The starting design is a 65-residue minibinder, two helices joined by a loop, modelled against a Sel1 repeat family protein from Rhodobacterales.

Target sequence: MKFFKFSYQGIPEAQFNLALLYSNGLGVPKNYRLALYWSWQAHLNNHETAINRVNIIYDLIDEKLRNSVAQTIIDEMLLIAQSGDRAAPLKLGTTYLGLFVEAQYKAAYLWLSISQAYGEERASAFMEEAASQMTLEEVLAQQEEAQKAFDSIIKND

Starting design: MTARERRLLEVARLLVEAFEKFAKSLAAQGKSAAPGNPPDMTPEQEEDQERVYALNREFNELAAQ

Computed backbone of the complex, before any changes:
Amino acid sequence: MKFFKFSYQGIPEAQFNLALLYSNGLGVPKNYRLALYWSWQAHLNNHETAINRVNIIYDLIDEKLRNSVAQTIIDEMLLIAQSGDRAAPLKLGTTYLGLFVEAQYKAAYLWLSISQAYGEERASAFMEEAASQMTLEEVLAQQEEAQKAFDSIIKND
Amino acid sequence: MTARERRLLEVARLLVEAFEKFAKSLAAQGKSAAPGNPPDMTPEQEEDQERVYALNREFNELAAQ
């Protein structure tokens, strides 16, 4: 049972509402890029229906913009992971798998293995999904890259 | 436009401003708001979070009608 309840559900709900505001131009100019960004952030924070809004917005924009939003989130989350945030590796892995037009299996495997090392039980199934799309050589190479990234985080923490 | 509709648009604008301020402040410290393990927050960041919660609640109440 999770220790944290309603006080943290407020943030995913606010992120979901920001996506709504940008999608419809309520209080801000309409902006589908920001709508996708915030709906995915809500999804990463376990908002139960944010994925439905992600899918709607995803179909309204072109592939270049889809990948641009995904890369923006990755760039921001890499800094957070490097700071030692233990939730960021799972978010990186699931973003590499789910938001890019074509899933980035090698990068996802790397960050999901770090997430697993932090004790995140949800990481294993996503790791297996990524690995199923990789050769053994690619998996072994990503294990070495994950070790380097993990050592860098721990060394600078 | 009704008074309710005017308040809804005003609350929407305020919510965007409040959330972006809060999120930007956390990002400057290499943190994100996440369930389970909240970041160490300054008193100002805690106040900003409370404002986001209040505006989000009001928005949801107005939008549900």

The first helix lays L9, A12, L15, V16, F19 and F22 along a largely nonpolar surface that includes target I11, L18, L21, L26, V28 and W38. In the loop, A33 and P35 meet target N45. The second helix packs through Y53, N56 and F59, while N56 and N60 both hydrogen-bond to target N17. All structures and binding outcomes here are predictions, with no experimental measurement behind them. Each mutant is made from, and compared with, the best design so far, called the template.

A33F enlarges a loop alanine that rests on target I11 and hydrogen-bonds through its backbone to target N45. On this prediction, A33F would make binding weaker. The mutant cannot be placed reliably, so contacts do not explain why the ring fares poorly in this background.

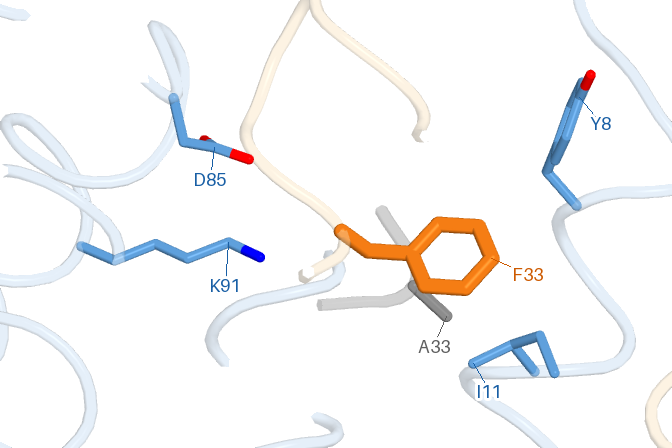
A33F laid onto the template's pose, with the old side chain gray, the new one orange, and target Y8, I11, D85 and K91 blue. Dashes in these pictures mark polar contacts in a single prediction; the text follows the consensus of the predictions, so the two can differ.

L9A/Y53V/N56Y alters both helices. L9 lies against target L26, Y53 covers target G10 and I11, and N56 sits on target E13 and A14 while bonding to N17. Set against the template, the mutant is predicted to bind worse. No dependable pose emerges. Lost packing surface and a lost amide are both plausible causes.

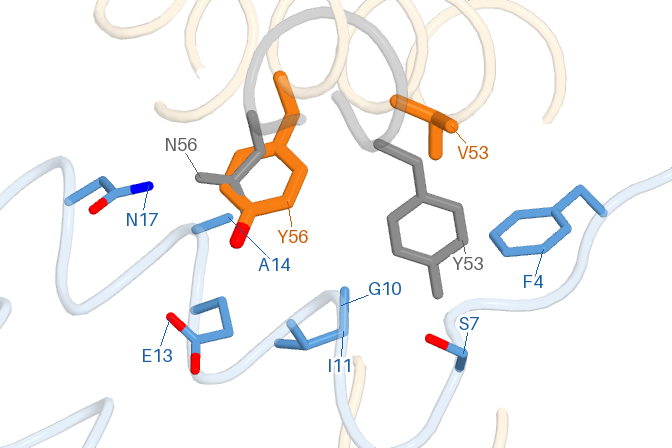
N56Y and Y53V, with target residues including G10, I11, E13, A14 and N17.

A12G/E20Y/N56D changes the alanine facing target L21 and L26, the glutamate bonded to target Y22, and an asparagine bonded to target N17. Given these replacements, the binder is expected to hold the target less well. Its placement is uncertain. Glycine may loosen the helix, and aspartate would bring negative charge near target E13, but neither is tested alone.

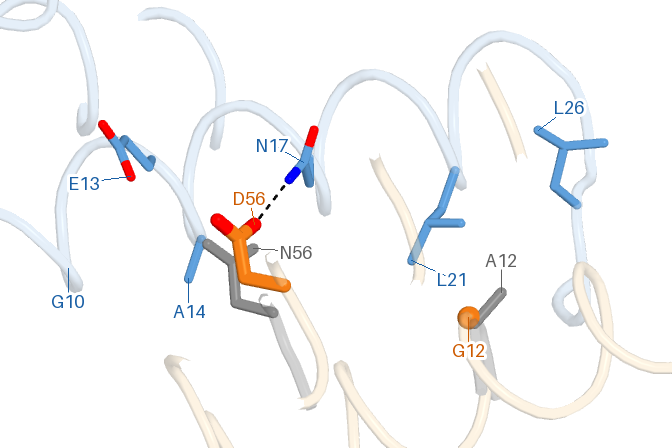
N56D and A12G, with target G10, E13, A14, N17, L21 and L26.

R13K keeps the charge of a residue that only grazes target G27. The prediction is that R13K would weaken binding. There is no trustworthy pose, and so marginal a contact does not account for the loss.

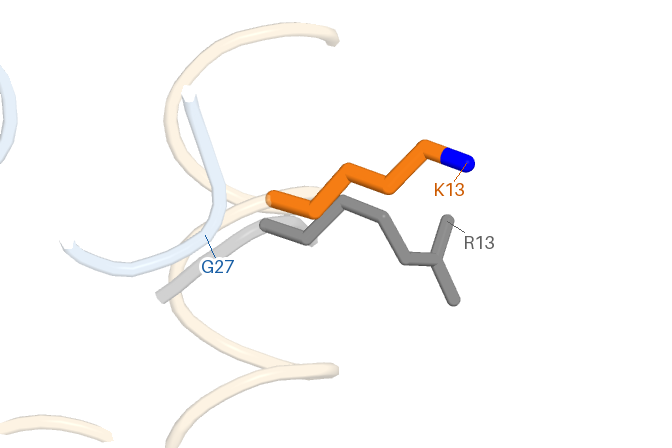
R13K, with target G27.

F59D puts a carboxylate in place of the ring lying across target N17, L20 and L21. Compared with the template, its computed binding is worse. The mutant has no well-defined position, though a charged group would probably be costly to strip of water beside two leucines.

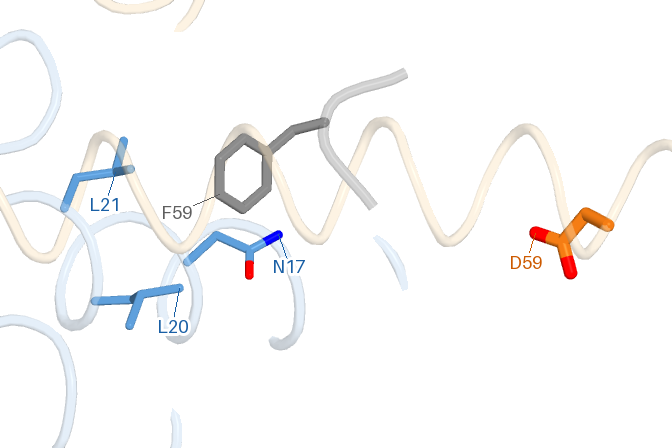
F59D laid onto the template's pose, with target N17, L20 and L21.

A12S/F19Y/G30K adds hydroxyls to A12, beside target L21 and L26, and to F19, which nests among target I11, A14, Q15, L18 and W38. It also replaces a loop glycine that brushes target I80 and S83. With these changes, the binder is expected to bind worse. Its contacts are unresolved. Burying hydroxyls without partners could be responsible, as could losing the glycine's flexibility.

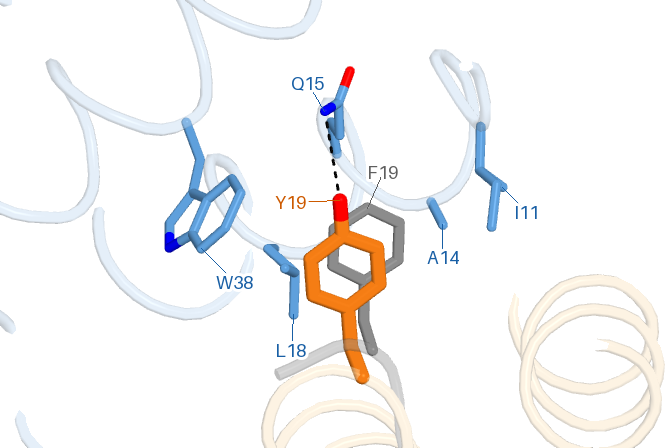
F19Y, with target I11, A14, Q15, L18 and W38.

F59Q returns to the ring on target N17, L20 and L21, this time with a neutral amide. As modelled, F59Q would make binding weaker. No reliable pose is found, but together with F59D the result suggests that losing nonpolar surface matters here even when no charge is added.

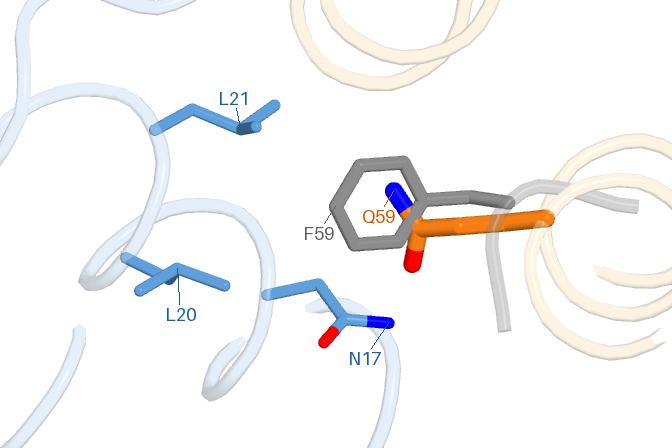
F59Q laid onto the template's pose, with target N17, L20 and L21.

L15V shortens a leucine that leans on target L18. Judged against the template, its predicted binding is poorer. The model leaves the complex unsettled. Valine may fall short of the target leucine, and its branching next to the backbone suits a helix less well.

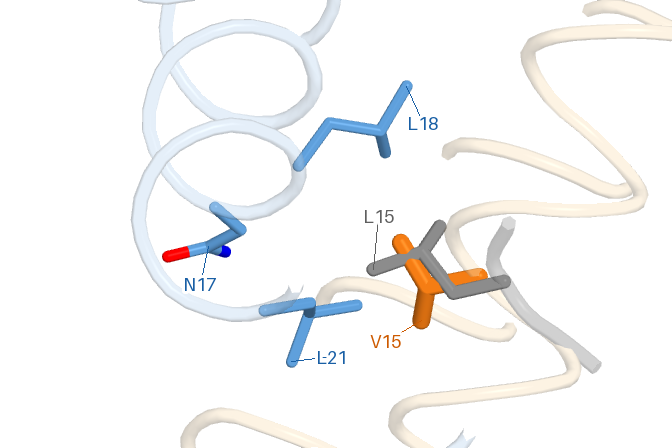
L15V laid onto the template's pose, with target N17, L18 and L21.

G36M adds a side chain at a loop position with no persistent target contact. If the binder is given G36M, it is expected to bind less well. The pose is uncertain, and contacts offer no explanation. The loop may need a backbone conformation that glycine adopts most easily.

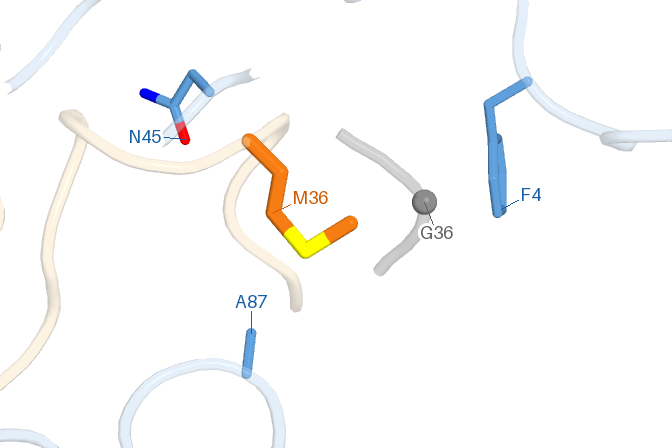
G36M laid onto the template's pose, with target F4, N45 and A87.

L15A/K31P/F59I changes the leucine on target L18, a lysine that skims target I80, and the ring on target N17, L20 and L21. On this prediction, the combination would weaken binding. No secure placement results. Two nonpolar side chains shrink while proline restricts the loop, and any of these could contribute.

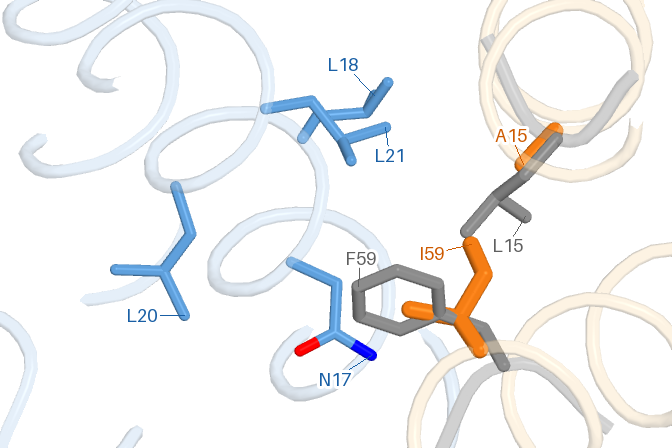
F59I and L15A, with target N17, L18, L20 and L21.

R13N/F22I/N56H affects a glancing contact with target G27, the ring against target I11, and the asparagine that meets target E13, A14 and N17. Weighed against the template, the mutant is computed to bind worse. Its interface cannot be read with confidence. Histidine may fail to reproduce the amide's hydrogen-bond geometry, though its share is unknown.

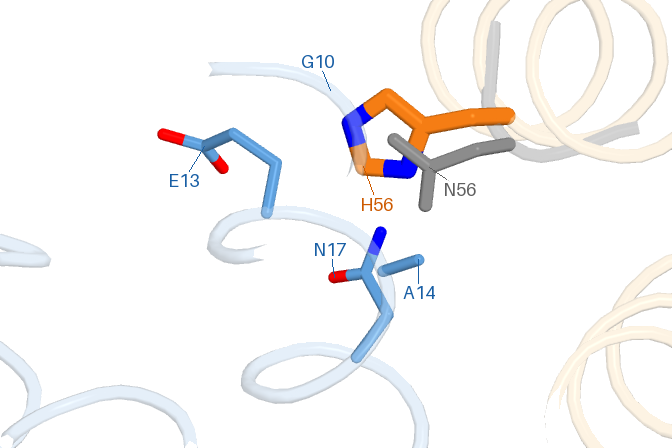
N56H laid onto the template's pose, with target G10, E13, A14 and N17.

F19Q/N56Y/N60A replaces the ring beside target L18 and W38, along with both asparagines bonded to target N17. So altered, the binder is expected to bind more weakly. The model gives no firm pose. A reasonable inference is that nonpolar packing and polar pairing suffer together.

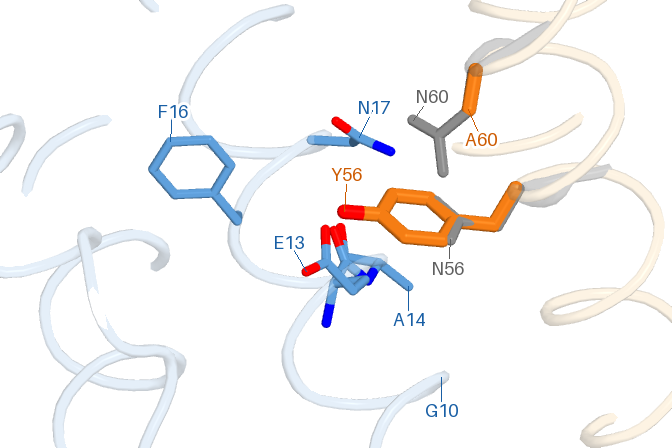
N56Y and N60A laid onto the template's pose, with target G10, E13, A14, F16 and N17.

A23F places a ring on the first helix where alanine has no lasting contact with the target. The prediction is that A23F would make binding far stronger. F23 packs against target Y37, W38 and Q41. Lying one turn beyond F19, it probably extends the helix's nonpolar face onto aromatic surface that alanine cannot reach. The gain belongs to this single replacement, and the mutant becomes the template.

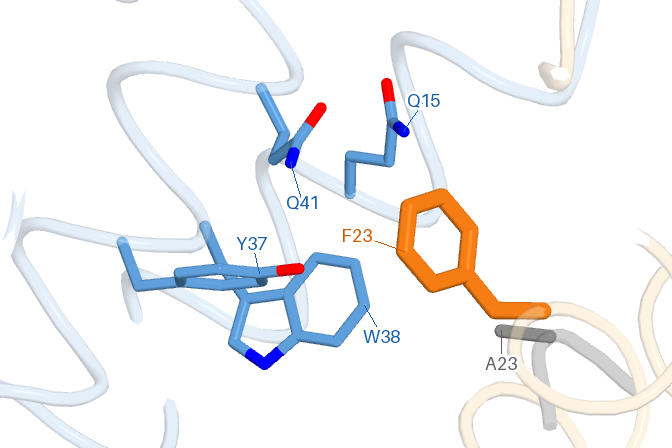
A23F, with target Q15, Y37, W38 and Q41.

L9F/A12G/F22A enlarges the leucine on target L26, removes the methyl facing target L21 and L26, and trims the ring on target I11. Against the new template, its computed binding is far worse. F9 still meets target L26, but G12 hardly reaches L21 and A22 makes no steady contact. Elsewhere, F23 loses target Y37, A33 loses its bond to target N45, and Y53 trades target G10 for F6. The packing lost at binder positions 12 and 22 seems the likeliest cause, although neither is isolated.

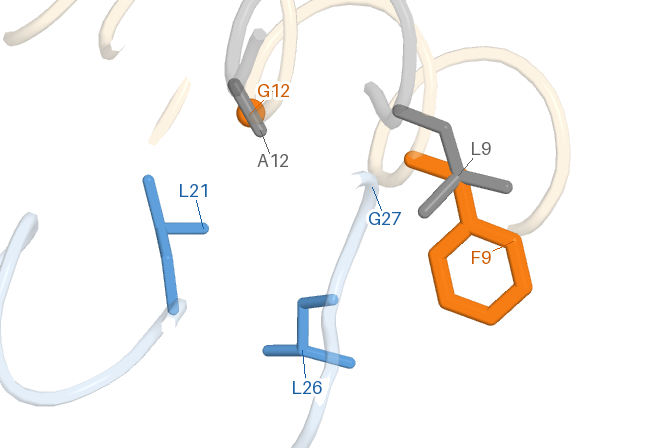
L9F and A12G, with target L21, L26 and G27.

L9R/F19V/Q49E changes the leucine on target L26, the ring among target I11, A14, Q15, L18 and W38, and a second-helix glutamine with no regular partner. Given these replacements, the binder is expected to bind better. R9 lies along target L26 and G27, V19 keeps target L18 and W38, and E49 lightly touches target K5 and I11. Binder L8 now reaches target L26, while F23 gives up target Y37 and gains I11 and Q15. F23 thus appears to take over part of the role of F19, which may be why a smaller nonpolar residue suffices there. All three replacements enter the template, with no way to divide the credit.

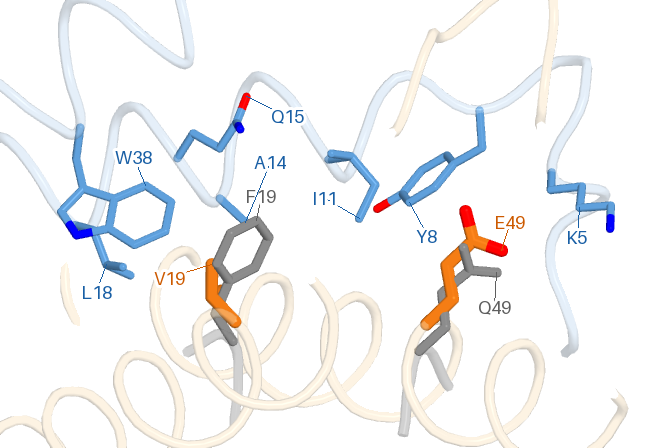
F19V and Q49E, with target residues including K5, I11, Q15, L18 and W38.

V16M/G30R/F59L acts on a valine now against target L18 and Y22, a glycine at the fringe of target I80, S83 and D85, and a ring now covering target N17, L21 and L26. As modelled, the set would make binding much weaker. M16 adds target V28 and R30 forms a salt bridge with target D85, but L59 no longer reaches target L26 and the binder shifts. P35 gains target N156, and G36 makes a backbone hydrogen bond with target S83. Meanwhile L15 leaves target L18, and S32 loses the backbone and side-chain hydrogen bonds it makes to target D85 in the template. The new contacts apparently fail to repay those displaced.

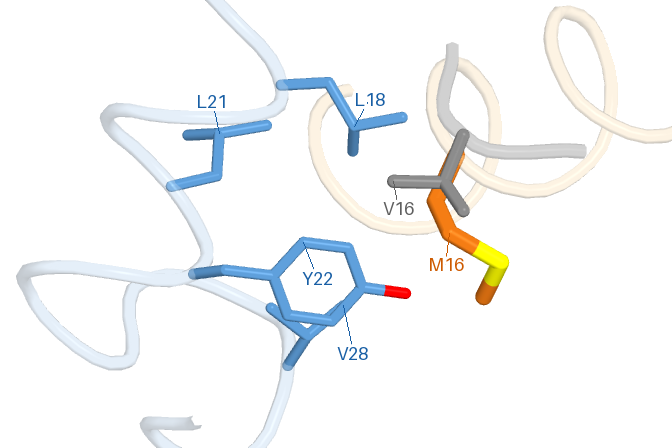
V16M, with target L18, L21, Y22 and V28.

L8I/A33F/A34D changes a leucine on target L26 and two loop alanines. A33 now bonds through its backbone to target K91, and A34 just brushes target N45 and A87. Compared with the template, the mutant's predicted binding is better. I8 retains target L26, F33 keeps the backbone bond and adds packing on target I11, and D34 settles against target A87. All three are carried forward. A33F alone is unfavorable in the starting design, so its acceptance here probably depends on the accompanying replacements or on those already in the template.

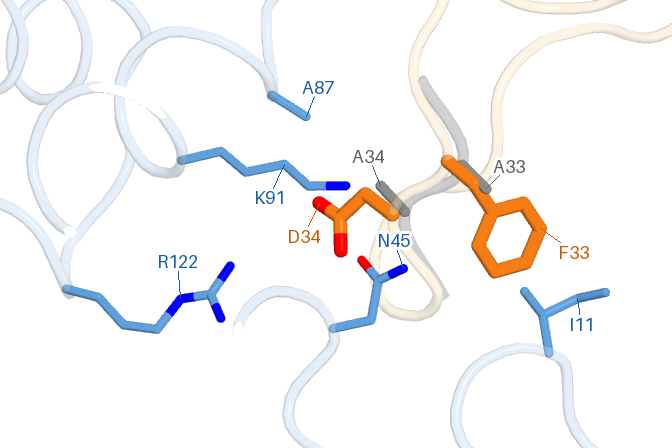
A33F and A34D, with target I11, N45, A87, K91 and R122.

R13H/G30Y/K31R replaces three residues with only faint contacts: R13 to target G27, G30 to target I80, S83 and D85, and K31 to target I80 and D85. With these replacements, the binder is expected to bind far worse. H13 packs against target G27 and bonds to its backbone, Y30 rests on target I80 and S83, and R31 meets target L79. The pose moves, bringing A12 onto target L26 and V16 onto target L21 and V28, but R9 leaves target G27 and S32 again loses its bonds to target D85. A bulky residue at binder position 30 may dislodge the loop, although that position is never changed alone.

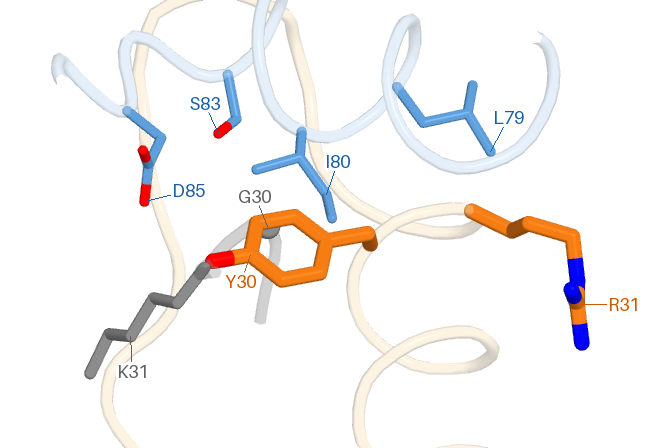
G30Y and K31R, with target L79, I80, S83 and D85.

The best design overall carries L8I/L9R/F19V/A23F/A33F/A34D/Q49E. Its interface is modelled with confidence, and it is predicted to bind far better than the starting design.

Final design: MTARERRIREVARLLVEAVEKFFKSLAAQGKSFDPGNPPDMTPEQEEDEERVYALNREFNELAAQ

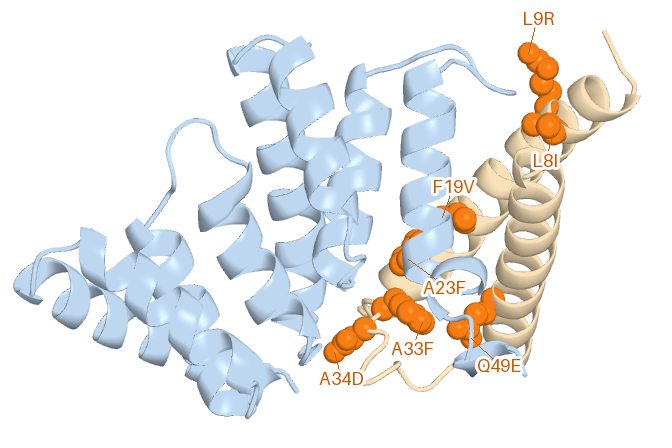
The whole final complex, with the target pale blue, the binder pale orange, and side chains that differ from the start as orange spheres.

The predictions favor a binder whose first helix presents a continuous nonpolar face. Phenylalanine at position 23, against target I11, Q15 and W38, is the clearest single gain. With it present, valine serves at 19, while L15 and V16 cover target L18, a small alanine at 12 meets target L21, and I8 and R9 lie on target L26. Binder F22, F33, E49, V52 and Y53 also gather around target I11. On the second helix, the favored arrangement is phenylalanine at 59 over target N17, L21 and L26, with asparagines at 56 and 60 hydrogen-bonded to target N17. In the loop, it is serine at 32 bonded to target D85, the backbone of 33 bonded to target K91, proline at 35 on target P12 and N45, and glycines at 30 and 36.

Single replacements argue against aspartate or glutamine at binder position 59, valine at 15, methionine at 36 and, for no evident reason, lysine at 13. Combined replacements argue less directly against glycine or serine at 12, polar groups at 19, smaller residues at 22, bulk at 30 and loss of the amide at 56. Added contacts are favored when they leave the binder seated as it was, and not when they come with a shift that separates binder S32 from target D85.